# Minibinder variants against Rhizobium immunity protein 8

The surface covered by the binder was mostly loop, with exposed proline and tryptophan rings among acidic side chains and some strand and helix alongside. It belonged to immunity protein 8 of a Rhizobium polymorphic toxin system, and the binder was a helical miniprotein of 93 residues. All structures and binding effects here were computed, and none was tested at the bench.

Target sequence: MVDTAHGIARRMIKLQISNIVAPDLPGDTWAIDLDAADGHEILDSHSVSFQIQFDVGPADRDWAEHFFVHVITPDGRGARGQKRKFVVLHEYSVSNLKQSLQTAVSACEKEDWEHSLVALRRRFLWEWDMPNG

Starting binder sequence: GSERLKELTAEEFKEMRERVFKEMKGLSNFEAFKKGLEALVKFRKVHPVLKKDLKKIHEYIGRVRKAGTQEEKEEAIEKFLDVMEEVWRKDMQ

Predicted starting complex, target first:
């Protein structure tokens, strides 16, 4: 028997990514808009290594928490061997970053914020886990 | 819960604002931009910042980075700090 079930119970919160910056990128490329395809290009897209900062929080709330992650391609060697969190892209583009980052954050969507934060902290560096005290 | 974070009094906020302004105006545009981002991170630990306010803050701190004159730089810093002050005031309500 084939049945189409329409459950109303939504147990997972939705997370939203916002305010992405790459402070060390030159010119105006430090601000990253995942929804804008043009205007953000990196000259050597197959060899990147840079840190981003970004916010993640429940989509239906006005607040978010701050995270760090290092964006790297396989040829980007600068951050290897350090205690860092990574998003690895075969080739850098805003589209590839969007896909990778949204997939990772969606995998952290749990039943509430506290559980989602635990998942986020495994993938990204939470500002409150920073060693600089 | 009870307040365990050091919520800023009006006097403490004024002192922080004056210190951050003085530090940023005396740095290169790039270093001022990074100092502003650092100050924001520290401020957010005490005072929640709404997503819409973060967009404004990022716009103004971006103007610090690309300012062509010291006057433009200082104006951008003041606007950045004005948004932080508005956030602080709302949190004190």
């Amino acid at each position: 028997m084939v049945d189409t079930a329409h459950g109303i119970a939504r147990r997972m919160i939705k997370l939203q990514i916002s305010n992405i910056v790459a402070p060390d990128l030159p010119g105006d490329t430090w601000a990253i808009d995942l929804d804008a395809a043009d205007g953000h290009e990196i000259l050597d897209s197959h060899s990147v290594s840079f840190q981003i900062q970004f916010d993640v929080g429940p989509a239906d709330r006005d607040w978010a928490e701050h995270f760090f992650v290092h964006v790297i391609t396989p040829d980007g060697r600068g951050a290897r061997g350090q205690k860092r969190k990574f998003v690895v892209l075969h080739e850098y583009s805003v589209s590839n970053l969007k896909q990778s980052l949204q997939t990772a954050v969606s995998a952290c969507e749990k039943e509430d914020w506290e559980h989602s934060l635990v998942a986020l902290r495994r993938r990204f560096l939470w500002e409150w886990d920073m060693p600089n005290g | 819960g009870s307040e365990r974070l050091k919520e800023l009094t009006a006097e403490e906020f004024k002192e922080m604002r004056e210190r951050v302004f003085k530090e940023m105006k005396g740095l290169s545009n790039f270093e001022a931009f990074k100092k502003g981002l650092e100050a924001l991170v520290k401020f957010r630990k005490v005072h929640p910042v709404l997503k819409k306010d973060l967009k404004k803050i990022h716009e103004y701190i971006g103007r610090v980075r690309k300012a062509g004159t010291q006057e433009e730089k200082e104006e951008a810093i003041e606007k950045f700090l004005d948004v932080m002050e508005e956030v602080w005031r709302k949190d004190m309500q």

Each mutation was made in the running best, initially this starting design, and judged against it.

## Trial 1: F33D

F33, on binder helix 2, lay against target P23 and W30. With aspartate there, predicted binding was greatly weakened relative to the running best. The binder could no longer be placed reliably, perhaps because a carboxylate is costly to bury against nonpolar rings in an already acidic loop.

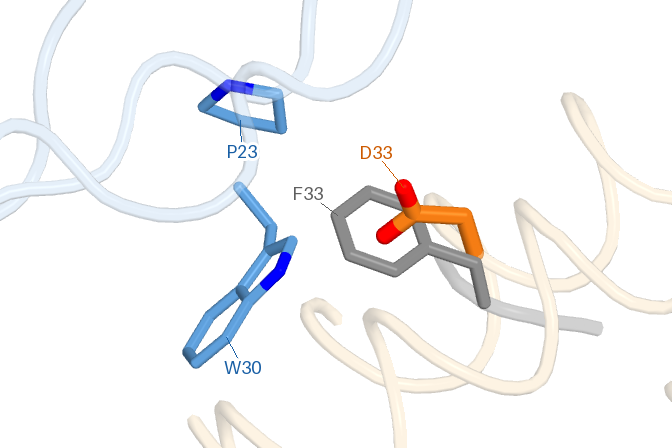
F33D beside target P23 and W30, with the old side chain in gray, the new one in orange and target residues in blue. Here and below, any dashes link polar atoms that lie close in one sampled model; some don't hold up in repeat predictions, and the text doesn't count them.

## Trial 2: I61L

I61, on binder helix 3, had no consistent contact with the target. Introduced into the binder, I61L gave a predicted affinity that was essentially conserved. Leucine found no steady partner either, which probably made the difference in branching unimportant.

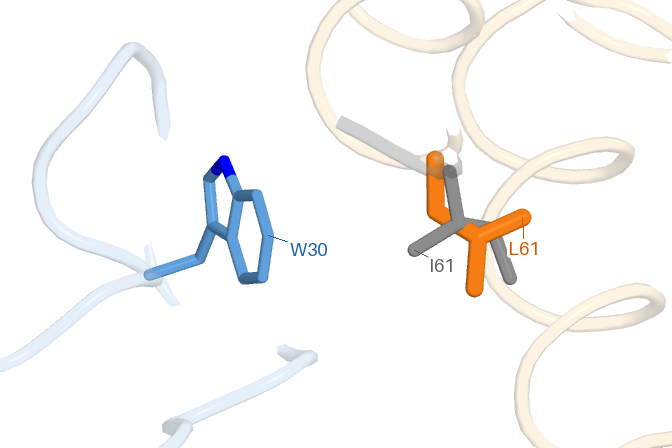
I61L near target W30.

## Trial 3: L50P

L50P altered the binder loop before helix 3, where leucine rested on target D62. Modeling suggested that the binder retained its affinity. Proline gave up that contact, while binder K66 gained a salt bridge to target D28, so the changes may have offset each other.

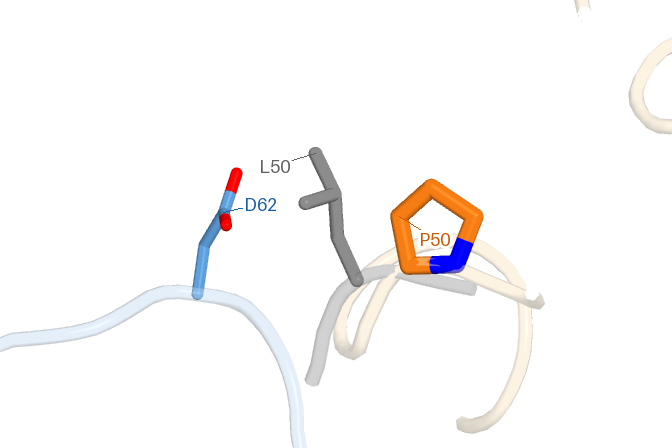
L50P next to target D62.

## Trial 4: K51N

K51, on binder helix 3, hydrogen-bonded to target Q16 and lay against target D62, with which it also shared a main-chain hydrogen bond. K51N left the design an about equally good binder in the prediction. Asparagine traded those contacts for a hydrogen bond to target N19, which may have compensated.

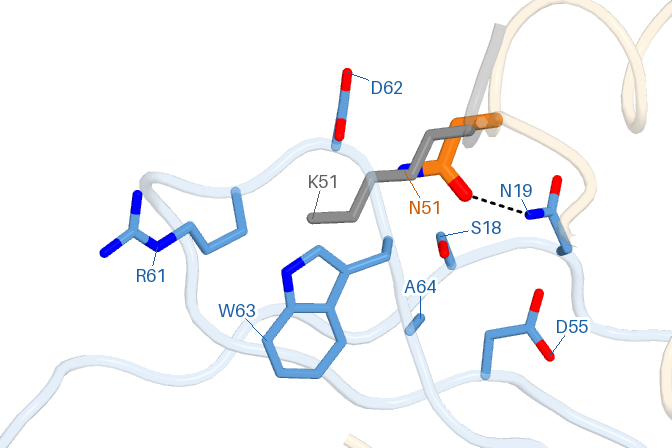
K51N among target residues including N19, D55, D62 and W63.

## Trial 5: L37V

L37V shortened a side chain on binder helix 2 that touched target P23. The computed consequence for complex formation was a large loss. No dependable bound arrangement emerged. Valine may have been too short to reach the proline, and its β-branching also suits a helix less well.

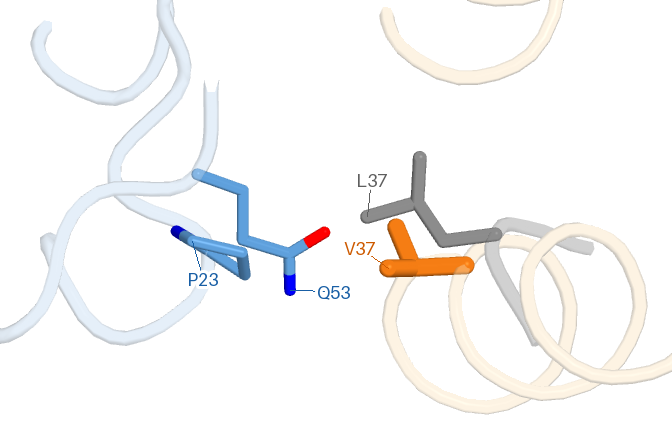
L37V with target P23 and Q53.

## Trial 6: R65S

From binder helix 3, R65 hydrogen-bonded to the backbone of target P23 and L25 and leaned on target W30. With serine in its place, predicted binding fell far below that of the running best. The pose became uncertain, presumably because serine, although polar, could not span the distance to the loop.

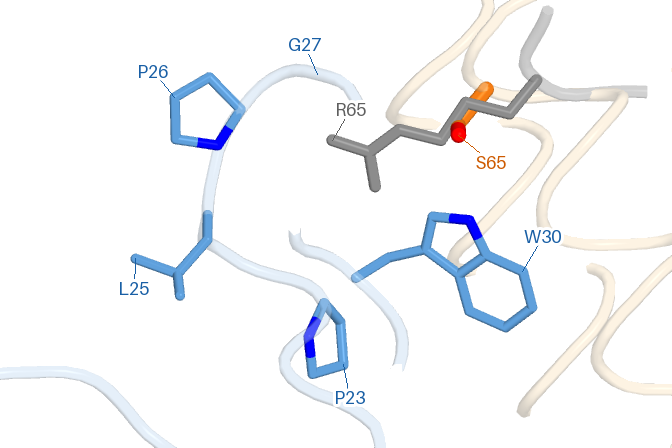
R65S facing target P23, L25, P26, G27 and W30.

## Trial 7: R65L

R65L put a hydrophobic residue in place of the same arginine, which held the target's loop backbone and W30. The resulting modeled affinity was severely compromised, and no convincing complex formed. Leucine could in principle cover a tryptophan, but its inability to donate side-chain hydrogen bonds likely counted for more.

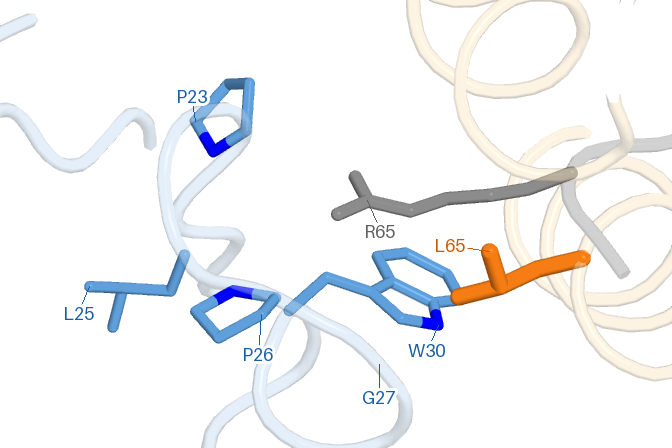
R65L opposite the target loop from P23 to W30.

## Trial 8: F33I

F33I exchanged the binder ring lying on target P23 and W30 for an aliphatic group. Modeling suggested that the binder lost affinity. Its placement was too doubtful for contacts to be read. Hydrophobicity alone seemed insufficient, and a β-branched side chain may have fitted poorly between helix and loop.

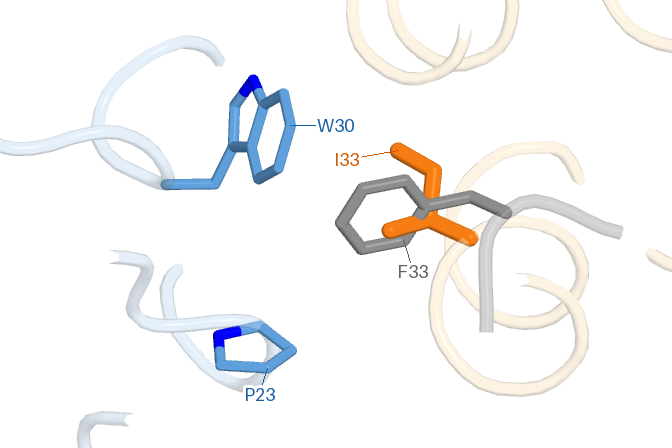
F33I beside target P23 and W30.

## Trial 9: K45F

K45, on binder helix 2, ran along target E127 and W128. K45F left the design a binder of much the same predicted strength. Phenylalanine touched the same residues, suggesting that lysine had contributed more through packing than through charge.

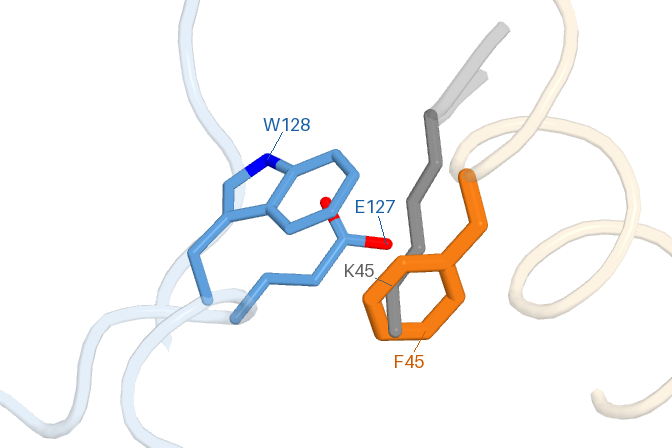
K45F with target E127 and W128.

## Trial 10: V87I

V87I added a carbon on binder helix 4, where valine made no lasting contact with the target. It made no appreciable difference to computed complex formation. Isoleucine also stayed clear of the interface, the likely reason.

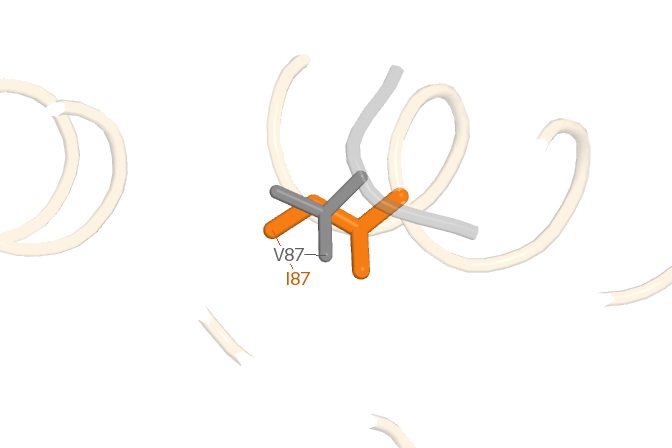
V87I, with no target residue near enough to be drawn.

## Trial 11: R65A

R65A cut back to a methyl group the binder arginine that engaged target P23, L25 and W30. Predicted binding was weakened relative to the running best, and the model gave no trustworthy pose. Alanine favors helices, so the missing contacts were a likelier cause than a disturbed fold.

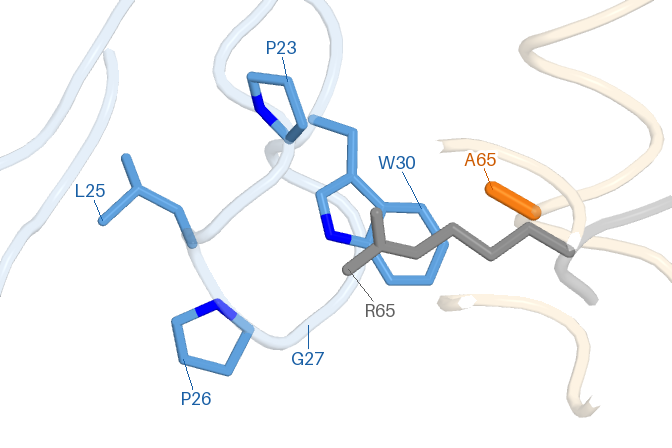
R65A near target P23, L25, P26, G27 and W30.

## Trial 12: R65M

R65M kept a long, flexible side chain where binder R65 had met the target's loop backbone and W30. Once introduced, it gave a sharply reduced affinity in the model. Again the binder had no well-defined position. Taken with serine, leucine and alanine, this pointed to a need for the guanidinium's hydrogen bonds as well as reach.

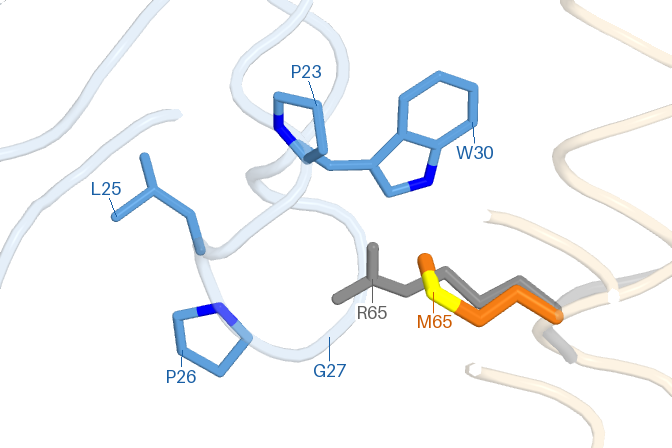
R65M laid onto the earlier design's pose, by the target loop from P23 to W30.

## Trial 13: F30H

F30, on binder helix 2, only grazed target P23 and D24. Upon F30H, modeling indicated that the binder kept about the same affinity. Histidine hydrogen-bonded to the backbone of target P23, but a bond at the rim competes with water and probably added little. The starting design was still the running best.

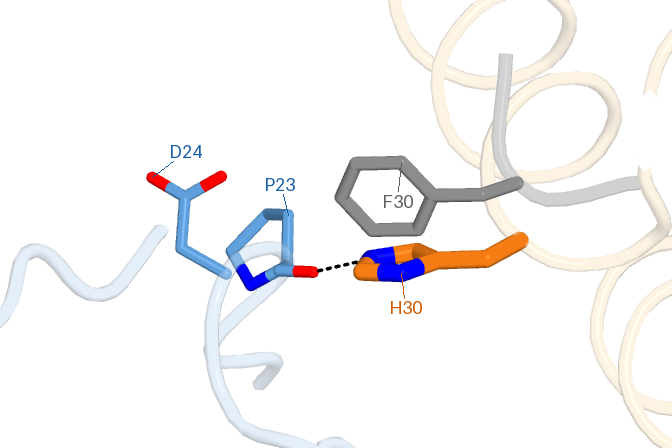
F30H alongside target P23 and D24.

## Trial 14: S2P

S2, in the binder's N-terminal loop, had no regular partner on the target. S2P left the design a stronger predicted binder and was carried forward. Proline settled against target W126 and W128, and the backbone of binder G1 gained a hydrogen bond to target E65. Proline rings pack well on aromatic faces, and the stiffer backbone may also have helped to order the terminus.

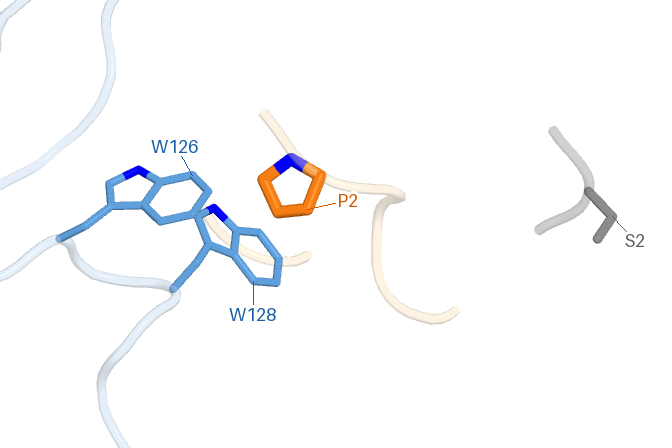
S2P with target W126 and W128, the old binder laid onto the new pose.

## Trial 15: K55N

In the running best, now carrying S2P, K55N changed a helix 3 residue that just brushed target N19. Predicted complex formation was essentially unaffected. Asparagine made equally marginal contact, so there was probably little to gain or lose.

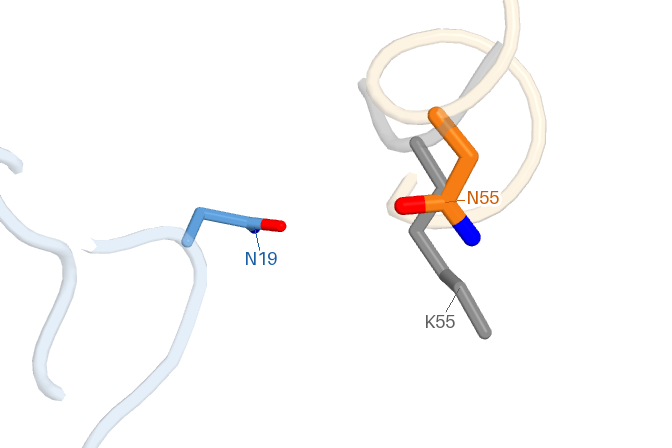
K55N near target N19.

## Trial 16: K34H

K34, on binder helix 2, formed a salt bridge with target D24. With histidine there, computed binding was about unchanged relative to the running best, and lysine stayed. Histidine hydrogen-bonded to target D24 and rested on P23, which together plausibly made up for the ion pair.

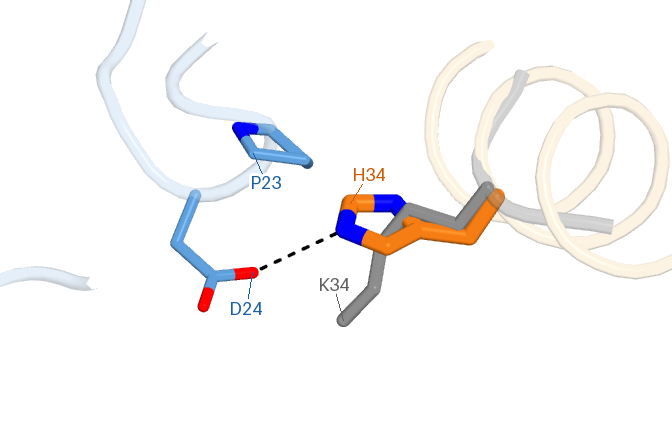
K34H beside target P23 and D24.

## Trial 17: K45R

In the running best, binder K45 lay against target W128. Introducing K45R gave an improved predicted affinity, and S2P/K45R became the running best. Arginine contacted both target E127 and W128. Because phenylalanine had touched that pair without benefit, the advantage may have come from combining a flat face for the tryptophan with a positive charge for the glutamate.

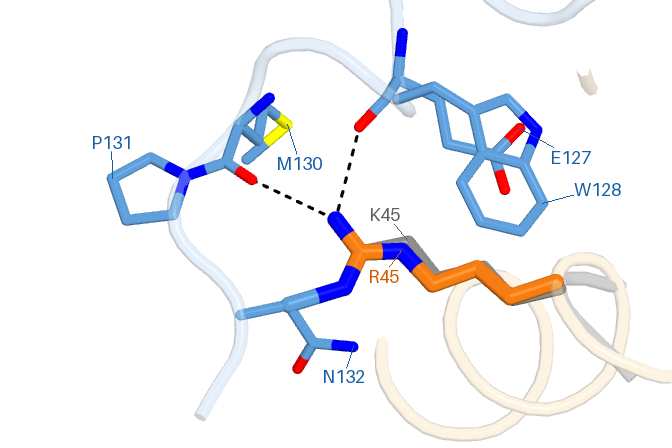
K45R with target E127, W128, M130, P131 and N132.

## Trial 18: F33S

In the S2P/K45R binder, F33 still sat on target P23 and W30. Modeling suggested that, upon F33S, the binder gained a great deal of affinity, and the mutation was kept. Serine touched only target W30. Elsewhere, binder F30 gained packing against target D24, binder K34 against target P23 and binder L37 against target Q53, while binder L54 lost touch with target N19.

A small, neutral side chain may have let helix 2 seat more closely, without aspartate's charge or isoleucine's branched bulk. Those substitutions were made before S2P/K45R, however, so the background could also have contributed to the contrast.

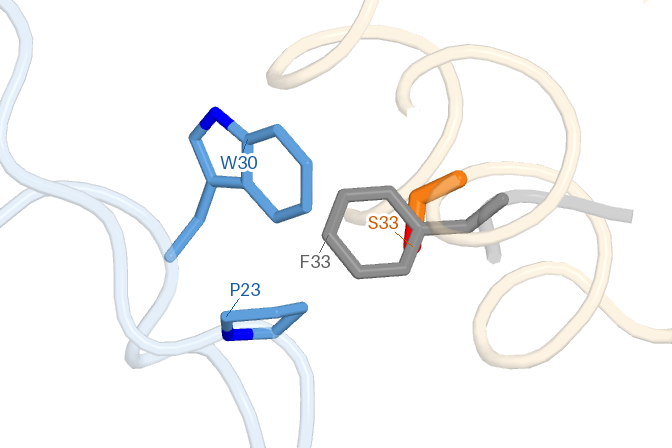
F33S beside target P23 and W30.

## The S2P/K45R/F33S design

The best design overall carried S2P/K45R/F33S. It was predicted to bind far better than the start, with a confidently modeled interface.

Final binder sequence: GPERLKELTAEEFKEMRERVFKEMKGLSNFEASKKGLEALVKFRRVHPVLKKDLKKIHEYIGRVRKAGTQEEKEEAIEKFLDVMEEVWRKDMQ

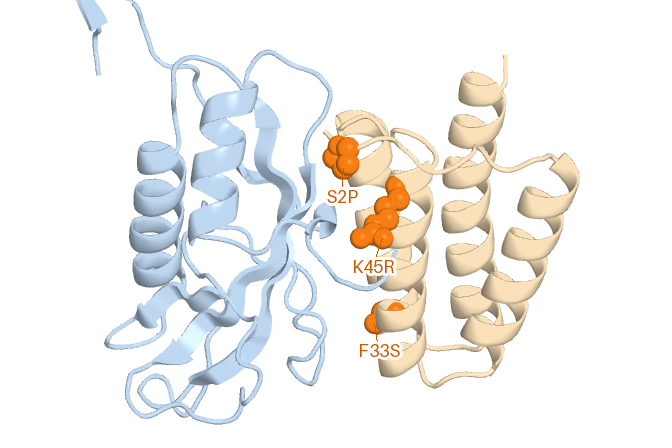
The whole final complex, with the target in pale blue, the binder in pale orange and the side chains changed by S2P/K45R/F33S as orange spheres.

## What the predictions favored

At the target loop from P23 to W30, the predictions favored arginine at binder position 65 and leucine at 37. In the final model, binder R65 hydrogen-bonded to the backbone of target P23, L25, G27 and T29 and lay on W30, while binder L37 contacted target P23, W30 and Q53. Nearby, a small, neutral serine did best at binder position 33, at least alongside S2P/K45R, and either lysine or histidine at 34 served as a partner for target D24.

Around target W126 to W128, the models preferred proline at binder position 2 and arginine at 45, which in the final complex formed a salt bridge with target E127. Binder R44 engaged target D55, A64 and H66, but was never varied, so its importance remained untested. Binder K51 was well connected yet tolerated asparagine, and the mutations tried at binder positions 30, 50, 55, 61 and 87 mattered little.

The changes to avoid, on these predictions, were removing the binder's guanidinium at position 65, shortening its L37 to valine, and placing an acidic or bulky β-branched side chain at position 33.